# Design review: a helical minibinder against toxin RelG

The site on toxin RelG from Actinomycetes posed a mixed chemical problem. Exposed leucine, isoleucine and phenylalanine side chains lay among several arginines, so the 81-residue minibinder faced both greasy surface and positive charge. No experiments informed this review: every structure and every binding outcome was a computational prediction.

Target sequence: MTSNEPYQVRFQSAARRAISQRLPESVAAAVLEFCAGTLAANPYRVGRCLFGPLTGCHGARRGTYRIIYRIEENTHTVHVLDVDHRADIYRSS

Starting binder: EEYVDEEIVNEVFFSMQMEAPDDEQMEALKEAYEEYKSGGGKRKVLYNLLSRLYDLMKKNEDEIDKEFLKDLKNFIDEIRV

Here is the predicted structure of the unmutated complex.
Amino acid sequence: MTSNEPYQVRFQSAARRAISQRLPESVAAAVLEFCAGTLAANPYRVGRCLFGPLTGCHGARRGTYRIIYRIEENTHTVHVLDVDHRADIYRSS
Amino acid sequence: EEYVDEEIVNEVFFSMQMEAPDDEQMEALKEAYEEYKSGGGKRKVLYNLLSRLYDLMKKNEDEIDKEFLKDLKNFIDEIRV
Repeated sequence: MTSNEPYQVRFQSAARRAISQRLPESVAAAVLEFCAGTLAANPYRVGRCLFGPLTGCHGARRGTYRIIYRIEENTHTVHVLDVDHRADIYRSS
Repeated sequence: EEYVDEEIVNEVFFSMQMEAPDDEQMEALKEAYEEYKSGGGKRKVLYNLLSRLYDLMKKNEDEIDKEFLKDLKNFIDEIRV
């Protein structure tokens, strides 16, 4: 019986670029392990629903990095939209 | 002057959502965001809302990253009218 089957995980281009180019190698590895493991196993549990401009997305925090994703139940797929570090935007100027 | 750049506001609320330690603070954030938008997106309203949210987050500061709280406080001070 496959009722508890892990979700497929797909990465959008922003997330792929972060993992392959922007993030330190050890952080990228940790992100991939999280996505293939606990995120795939239960995407509703590991993160939280976002509101406002990101309504319909979920967010999870792993150390200083944040993972933004969307759950598509029709295909049993988690779409990882972006991986980012804590933003510097509060330090305006 | 009367407004803060919406991209910055969105990033601040996104970061607060990621740092909120429980569902109670998440709901307070959502309500504040909705009040901010319904109030016309004014800087003065944002300042008042973020100040109250900061005080709420301070009550659980052991569960929240200290650098985040410091950065949030600095931002609030910068947007004070």

Target residues are marked RelG below, and all others belong to the binder. Each variant was compared with its parent, the best design up to that point.

## Helix 1 and its neighbors

The first variant combined p.Glu11Arg, p.Pro21Ala and p.Asp71Gln, and was predicted to bind better than the starting design. In helix 1, Glu11 had formed a salt bridge with RelG Arg66 and packed against Ile89, whereas Arg11 only grazed RelG Ile89 and Arg91. In helix 4, Gln71 exchanged the aspartate's contact with RelG Tyr90 for packing on Ile89 and a hydrogen bond to its backbone. Ala21 made only faint loop contacts, while nearby Asp23 gained a salt bridge with RelG Arg48. The new polar bonds may have outweighed the lost one, but no mutation could be credited alone. This variant became the parent.

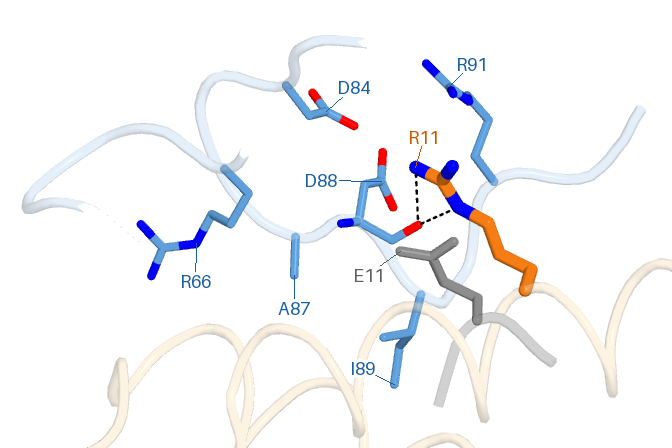
Close-up of p.Glu11Arg near RelG Arg66, Ile89 and Arg91, with the old side chain in gray, the new one in orange and target residues in blue. Dashes in these pictures mark polar contacts in a single prediction; the text goes by what most predictions agree on, which may be fewer bonds.

With p.Phe13Trp, p.Glu19Lys and p.Leu72Pro, the binder's predicted hold loosened greatly. No reliable pose emerged, leaving only the old contacts to reason from. Phe13 had rested on RelG Phe51, Leu72 on RelG Ile89, and Glu19 had formed salt bridges with RelG Arg61 and Arg66. Lysine could have been repelled by those arginines, and proline could have disrupted helix 4.

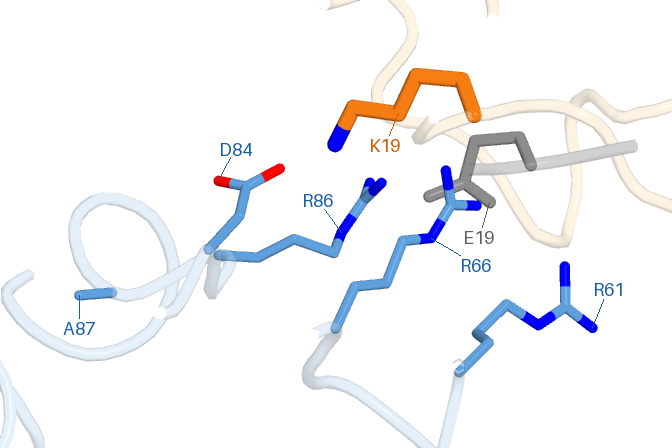
Close-up of p.Glu19Lys with RelG Arg61, Arg66 and Arg86.

The variant carrying p.Asp22Ala, p.Tyr33Thr and p.Phe68Glu was classed as strongly affinity-reducing in the predictions. Loop residue Asp22 had scarcely touched the target. In helix 2, Tyr33 had covered RelG Phe51, Gly52 and Pro53, but threonine reached only Phe51. In helix 4, Glu68 gave up the phenylalanine's packing on RelG Ile89 for salt bridges with RelG Arg66 and Arg86, and the pose shifted. New charge pairs apparently did not repay the lost aromatic packing.

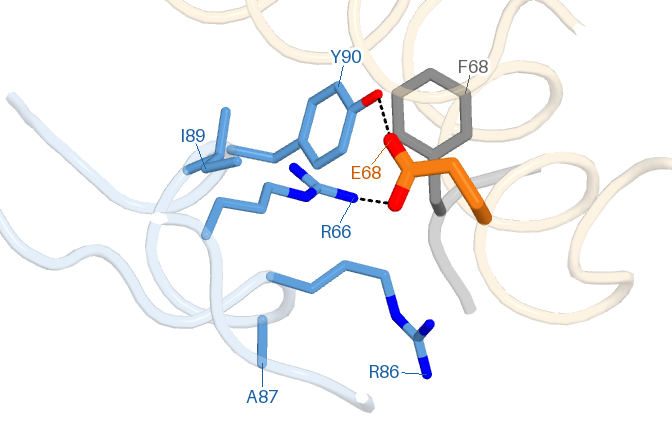
Close-up of p.Phe68Glu with RelG Arg66, Arg86, Ile89 and Tyr90.

With p.Glu7Ile, p.Arg11Leu and p.Glu19Ala in place, the modelled binder fell far short of the parent. Position 7 had no stable contact either way, and Leu11 settled against RelG Ser92. Ala19 lost everything the glutamate had provided: the salt bridges, a backbone hydrogen bond to RelG Arg61 and packing on RelG Ala87. That seemed the likeliest cause.

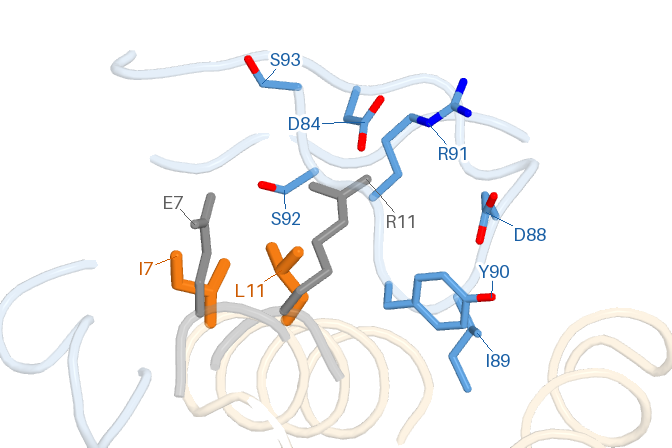
Close-up of p.Arg11Leu and p.Glu7Ile with RelG Ile89, Arg91 and Ser92.

## The RelG Phe51 loop and the adjoining arginines

Predicted binding of the p.Glu7Ala, p.Gln17His and p.Ile64Pro variant lagged far behind the parent's. Ala7 remained out of contact. In helix 1, His17 preserved the glutamine's packing on RelG Leu50 and Phe51 and its hydrogen bond to the Phe51 backbone, even adding RelG Leu54. However, Phe13 lost RelG Phe51, Met18 lost RelG Gly59, and Glu63 lost its backbone bond to RelG Arg61. The rigid imidazole, or a loop reshaped by Pro64, may have unsettled these neighbors.

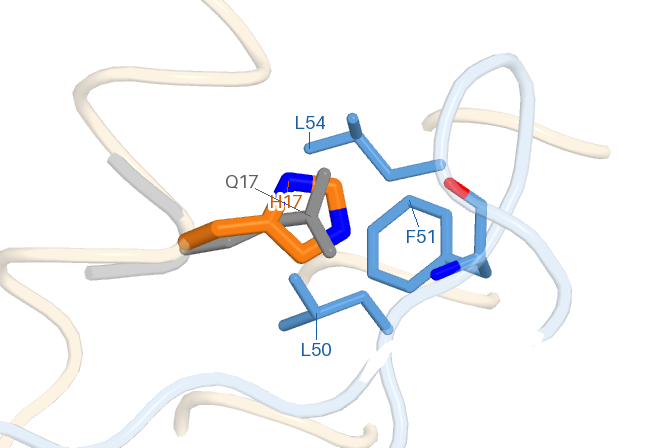
Close-up of p.Gln17His with RelG Leu50, Phe51 and Leu54.

Against the parent, p.Asn10Gly, p.Glu19Asn and p.Phe68Tyr came out worse in predicted binding. Gly10 lost the asparagine's contact with RelG Pro53, and glycine also tends to weaken helices. Asn19 hydrogen-bonded to the RelG Arg86 backbone but could form no salt bridges. Tyr68 kept RelG Ile89 and added Ala87, so the other mutations looked more suspect.

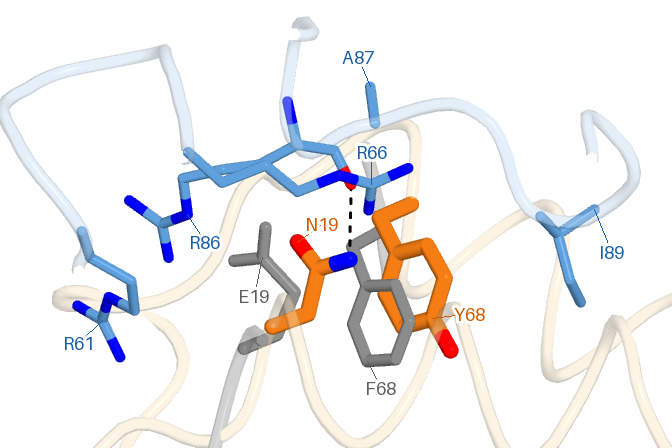
Close-up of p.Glu19Asn and p.Phe68Tyr with RelG Arg61, Arg66, Arg86 and Ile89.

With p.Val12Gly, p.Gln17Leu and p.Glu63Lys, the computed grip on the target slackened sharply. The complex could not be placed with confidence. Leucine lacked the amide with which Gln17 could bond to the RelG Phe51 backbone. Gly12 may have destabilized helix 1, and Lys63 reversed a charge at the end of helix 3, beside RelG Arg61.

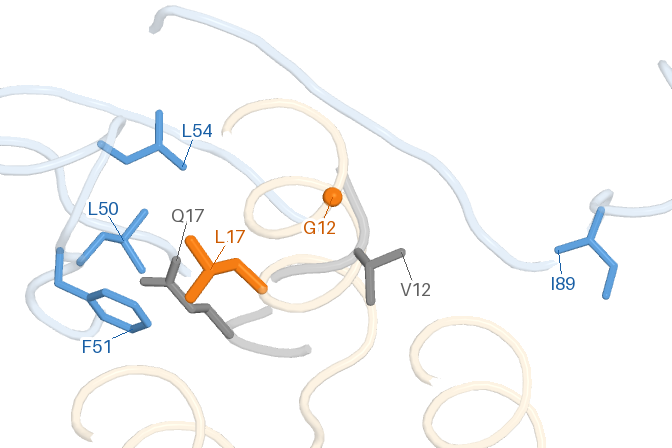
Close-up of p.Gln17Leu and p.Val12Gly with RelG Leu50, Phe51 and Ile89.

The combination of p.Gln17Asp, p.Glu63Tyr and p.Leu72Val was predicted to be strongly affinity-reducing. Again there was no dependable pose. Aspartate would have put a shorter, charged group against nonpolar RelG Leu50 and Phe51. Tyr63 removed an acid near RelG Arg61, and Val72 might not have reached RelG Ile89.

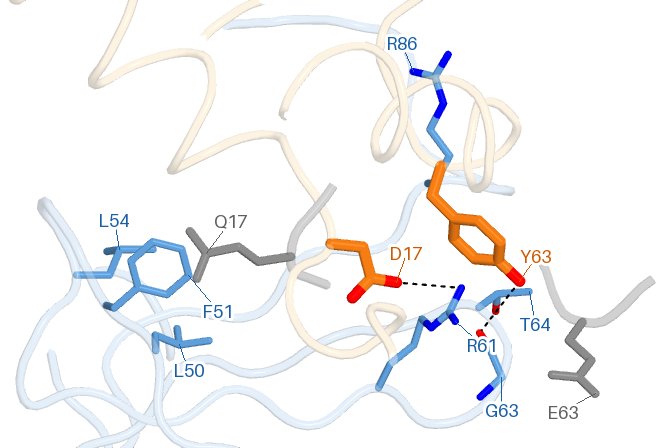
Close-up of p.Gln17Asp and p.Glu63Tyr with RelG Leu50, Phe51 and Arg61.

With p.Val12Ala, p.Gln17Trp and p.Met18Trp in place, the binder was predicted to underperform the parent by a wide margin. Its position on the target was unresolved. Val12 had only brushed RelG Ile89, but Gln17 lay against the RelG Phe51 loop and Met18 against the strand residues RelG Gly59 and Arg66. Adjacent indole rings were plausibly too bulky there.

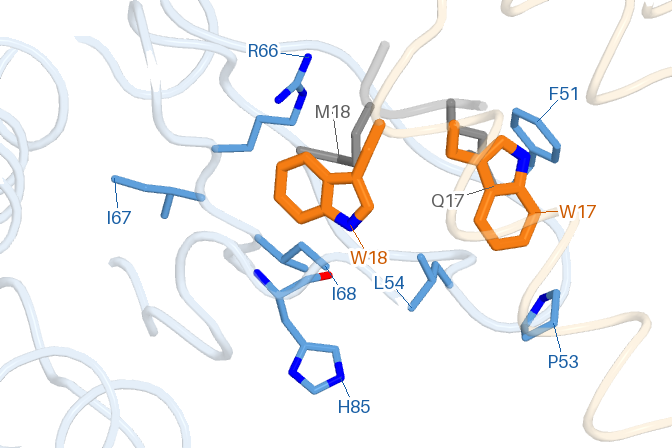
Close-up of p.Met18Trp and p.Gln17Trp with RelG Phe51, Leu54, Arg66 and Ile68.

The p.Glu7Lys, p.Glu19Arg and p.Glu78Lys variant trailed the parent in modelled binding. Lys7 made no lasting contact, and Lys78 in helix 4 lost the glutamate's hydrogen bond to RelG Tyr90. Arg19 put positive charge close to RelG Arg66, where a salt bridge had been. Every replacement of Glu19 so far had accompanied a decline, suggesting that its negative charge mattered.

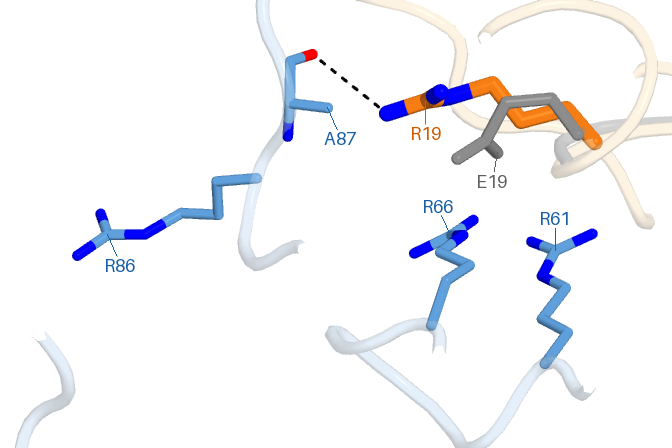
Close-up of p.Glu19Arg with RelG Arg61, Arg66 and Arg86.

Relative to the parent, p.Glu7Asp, p.Tyr33Gly and p.Glu63Arg gave worse predicted binding. Asp7 stayed clear of the target, and Arg63 retained the backbone bond to RelG Arg61. Gly33 abandoned RelG Phe51, Gly52 and Pro53, and Phe13 also came off RelG Phe51. As in the threonine variant, removing the tyrosine ring probably left this loop poorly covered.

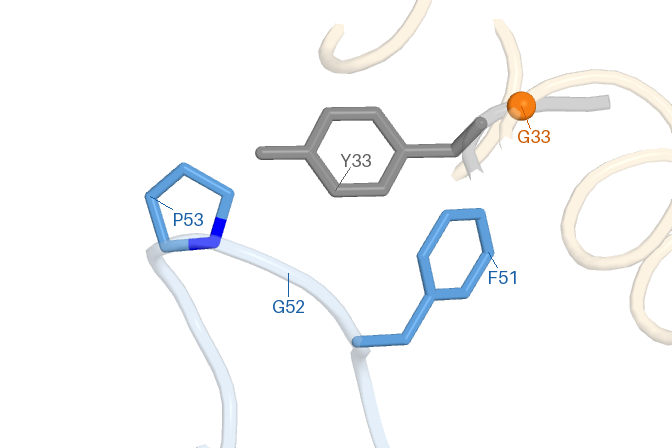
Close-up of p.Tyr33Gly with RelG Phe51, Gly52 and Pro53.

## The RelG tail and the interface rim

With p.Glu7Tyr, p.Ile64Phe and p.Leu72Met, the predicted hold loosened. Tyr7 just reached RelG Arg91, Phe64 lost the isoleucine's faint contact with RelG Arg61, and Met72 packed on RelG Ile89 as leucine had. These small changes did not explain the result.

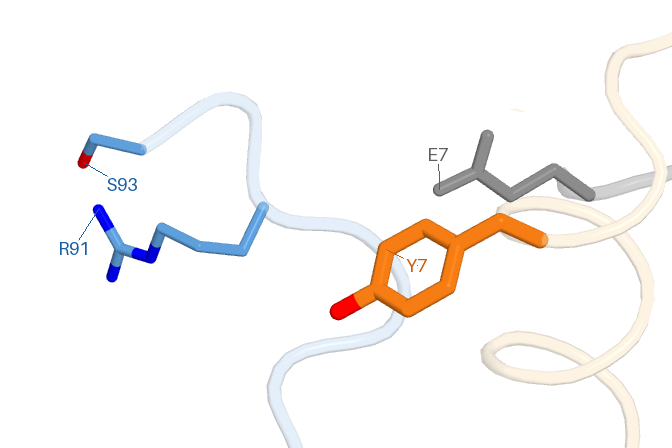
Close-up of p.Glu7Tyr with RelG Arg91 and Ser93.

The p.Arg11Asn, p.Val12Gly and p.Glu67His variant was classed as affinity-reducing by computation. Asn11 traded light contacts with RelG Ile89 and Arg91 for one with Ser92. Gly12 still grazed RelG Ile89, and position 67 in helix 4 remained unengaged. Met18 lost RelG Gly59 but gained a backbone bond to RelG Arg66. The contacts offered no clear cause, although asparagine and glycine both form helices less readily than the residues they replaced.

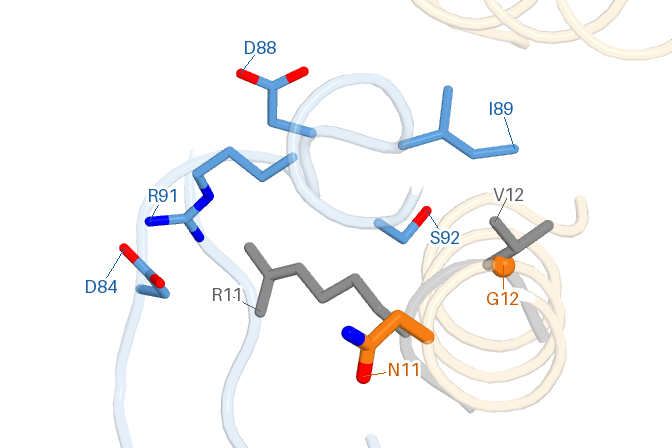
Close-up of p.Arg11Asn and p.Val12Gly with RelG Ile89, Arg91 and Ser92.

With p.Asn10Asp, p.Ser15Ala and p.Lys59Glu in place, the modelled binder outbound the parent. Asp10 kept the packing on RelG Pro53, Ala15 lightly touched RelG Ala87 and Ile89 much as serine had, and position 59 in helix 3 stayed out of contact. Elsewhere, Arg11 gained a hydrogen bond to the RelG Ile89 backbone and Met18 reached RelG Ile68. Added negative charge may have suited the arginine-rich site, and alanine may have steadied helix 1. All three mutations passed into the new parent.

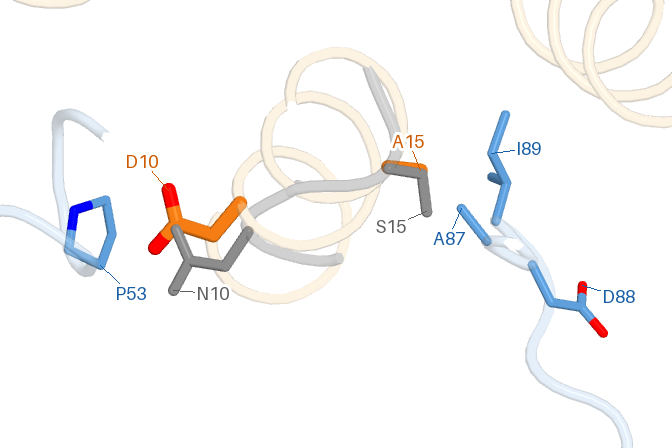
Close-up of p.Ser15Ala and p.Asn10Asp with RelG Pro53, Ala87 and Ile89.

The p.Gly39Ala, p.Leu56Tyr and p.Asn74Asp variant underperformed that parent in predicted binding. Positions 39 and 56, in helices 2 and 3, did not engage the target before or after. In helix 4, Asp74 lost the asparagine's slight contact with RelG Tyr90, and Phe75 lost its backbone bond to the same residue. Those losses could have mattered, as could an effect on the binder's own fold.

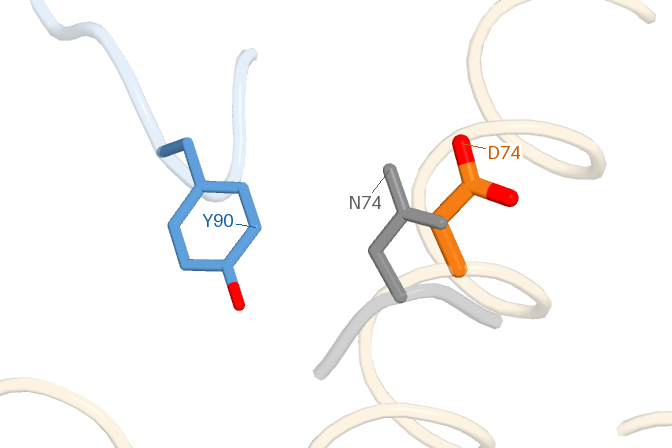
Close-up of p.Asn74Asp with RelG Tyr90.

## The RelG strands and flanking loops

Against the parent, p.Met18Ala, p.Ala21Gln and p.Leu29Phe were together far worse in computed binding. Met18 had spanned RelG Leu50, Arg66 and Ile68, whereas alanine reached only Arg66. Neighboring Glu19 also lost its contacts with RelG Ala87. Gln21 remained peripheral, and Phe29 in helix 2 still lay on RelG Phe51, so the missing methionine packing was the most plausible explanation.

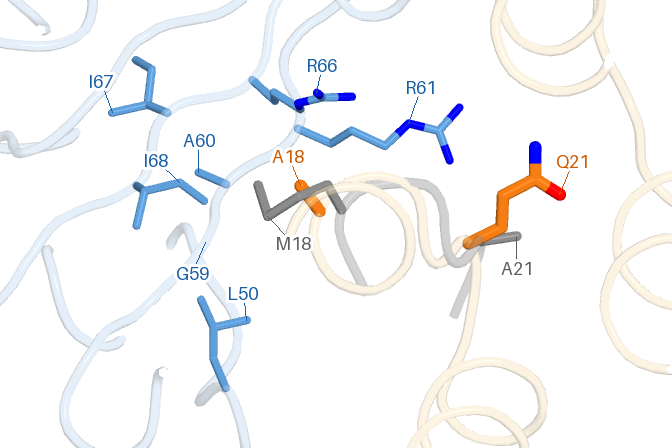
Close-up of p.Met18Ala and p.Ala21Gln with RelG Leu50, Arg61, Arg66 and Ile68.

With p.Glu1Ser, p.Phe14Leu and p.Asn74Asp, the predicted hold tightened. Position 1 made no stable contact, and Leu14 in helix 1 packed on RelG Leu54 and Ile68 just as phenylalanine had. Asp74 again lost RelG Tyr90, as did Gln71 and Phe75, and Arg11 lost its bond to RelG Ile89. Leucine may have fitted the aliphatic patch more comfortably, but the contacts did not account for the gain. Since p.Asn74Asp had now appeared with both outcomes, it was evidently not decisive alone. This variant became the parent.

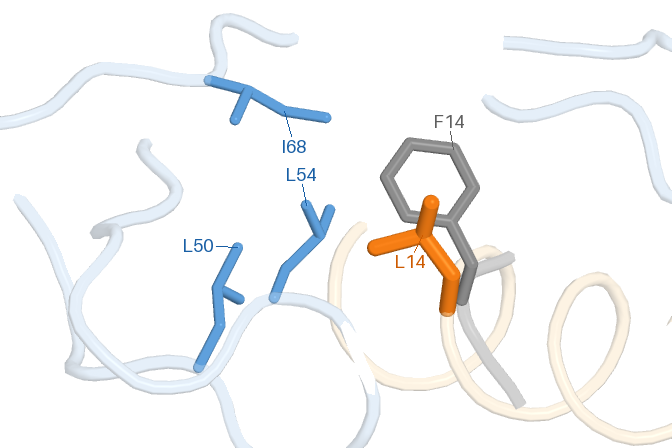
Close-up of p.Phe14Leu with RelG Leu50, Leu54 and Ile68.

The variant with p.Ala20Val, p.Tyr33His and p.Asp65Ala was predicted to be affinity-reducing. In the loop after helix 1, Val20 packed on RelG Arg48 but lost the alanine's backbone hydrogen bonds to RelG Arg48 and Arg61. His33 kept RelG Phe51 but not Gly52, and loop residue Ala65 forfeited the salt bridge with RelG Arg86. New salt bridges from Glu19 and Asp62 to RelG Arg61 apparently did not compensate.

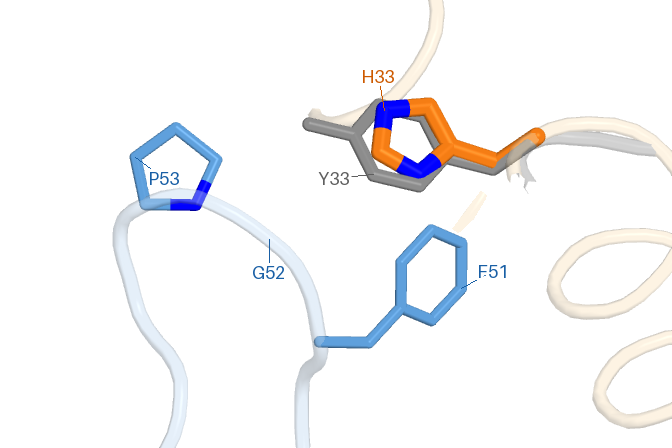
Close-up of p.Tyr33His with RelG Phe51, Gly52 and Pro53.

## The whole interface

The best design carried p.Glu1Ser, p.Asn10Asp, p.Glu11Arg, p.Phe14Leu, p.Ser15Ala, p.Pro21Ala, p.Lys59Glu, p.Asp71Gln and p.Asn74Asp. It was predicted to bind far better than the starting design, with a confidently modelled interface.

Final binder: SEYVDEEIVDRVFLAMQMEAADDEQMEALKEAYEEYKSGGGKRKVLYNLLSRLYDLMKENEDEIDKEFLKQLKDFIDEIRV

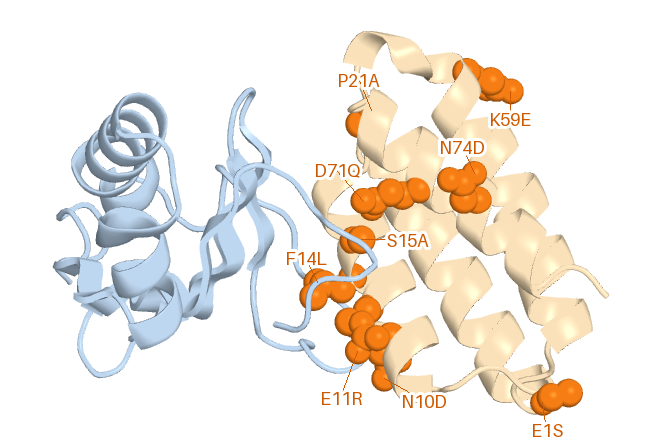
The final complex, with RelG in pale blue, the binder in pale orange and side chains differing from the start as orange spheres.

Because mutations always came in groups, each positional preference remained an inference. The predictions favored nonpolar cover for RelG Phe51 from Phe13, Leu29 and Tyr33, with the full tyrosine ring preferred over smaller residues. Beside them, Gln17 combined packing with a backbone hydrogen bond, and no replacement improved on it. Leu14 and a long, flexible Met18 suited the surface around RelG Ile68. RelG Ile89 was met by Ala15, Phe68 and Leu72, with Gln71 bonding to its backbone.

For the arginines, the predictions favored well-placed acids: Glu19 for RelG Arg66, Asp23 for RelG Arg48 and Asp65 for RelG Arg86. Small residues at positions 20 and 21 accompanied backbone bonds to the same basic region. They disfavored a neutral or positive residue at 19, tryptophans at 17 and 18, alanine at 18, new glycines or prolines in the helices, and trading the aromatic packing at 68 for extra salt bridges.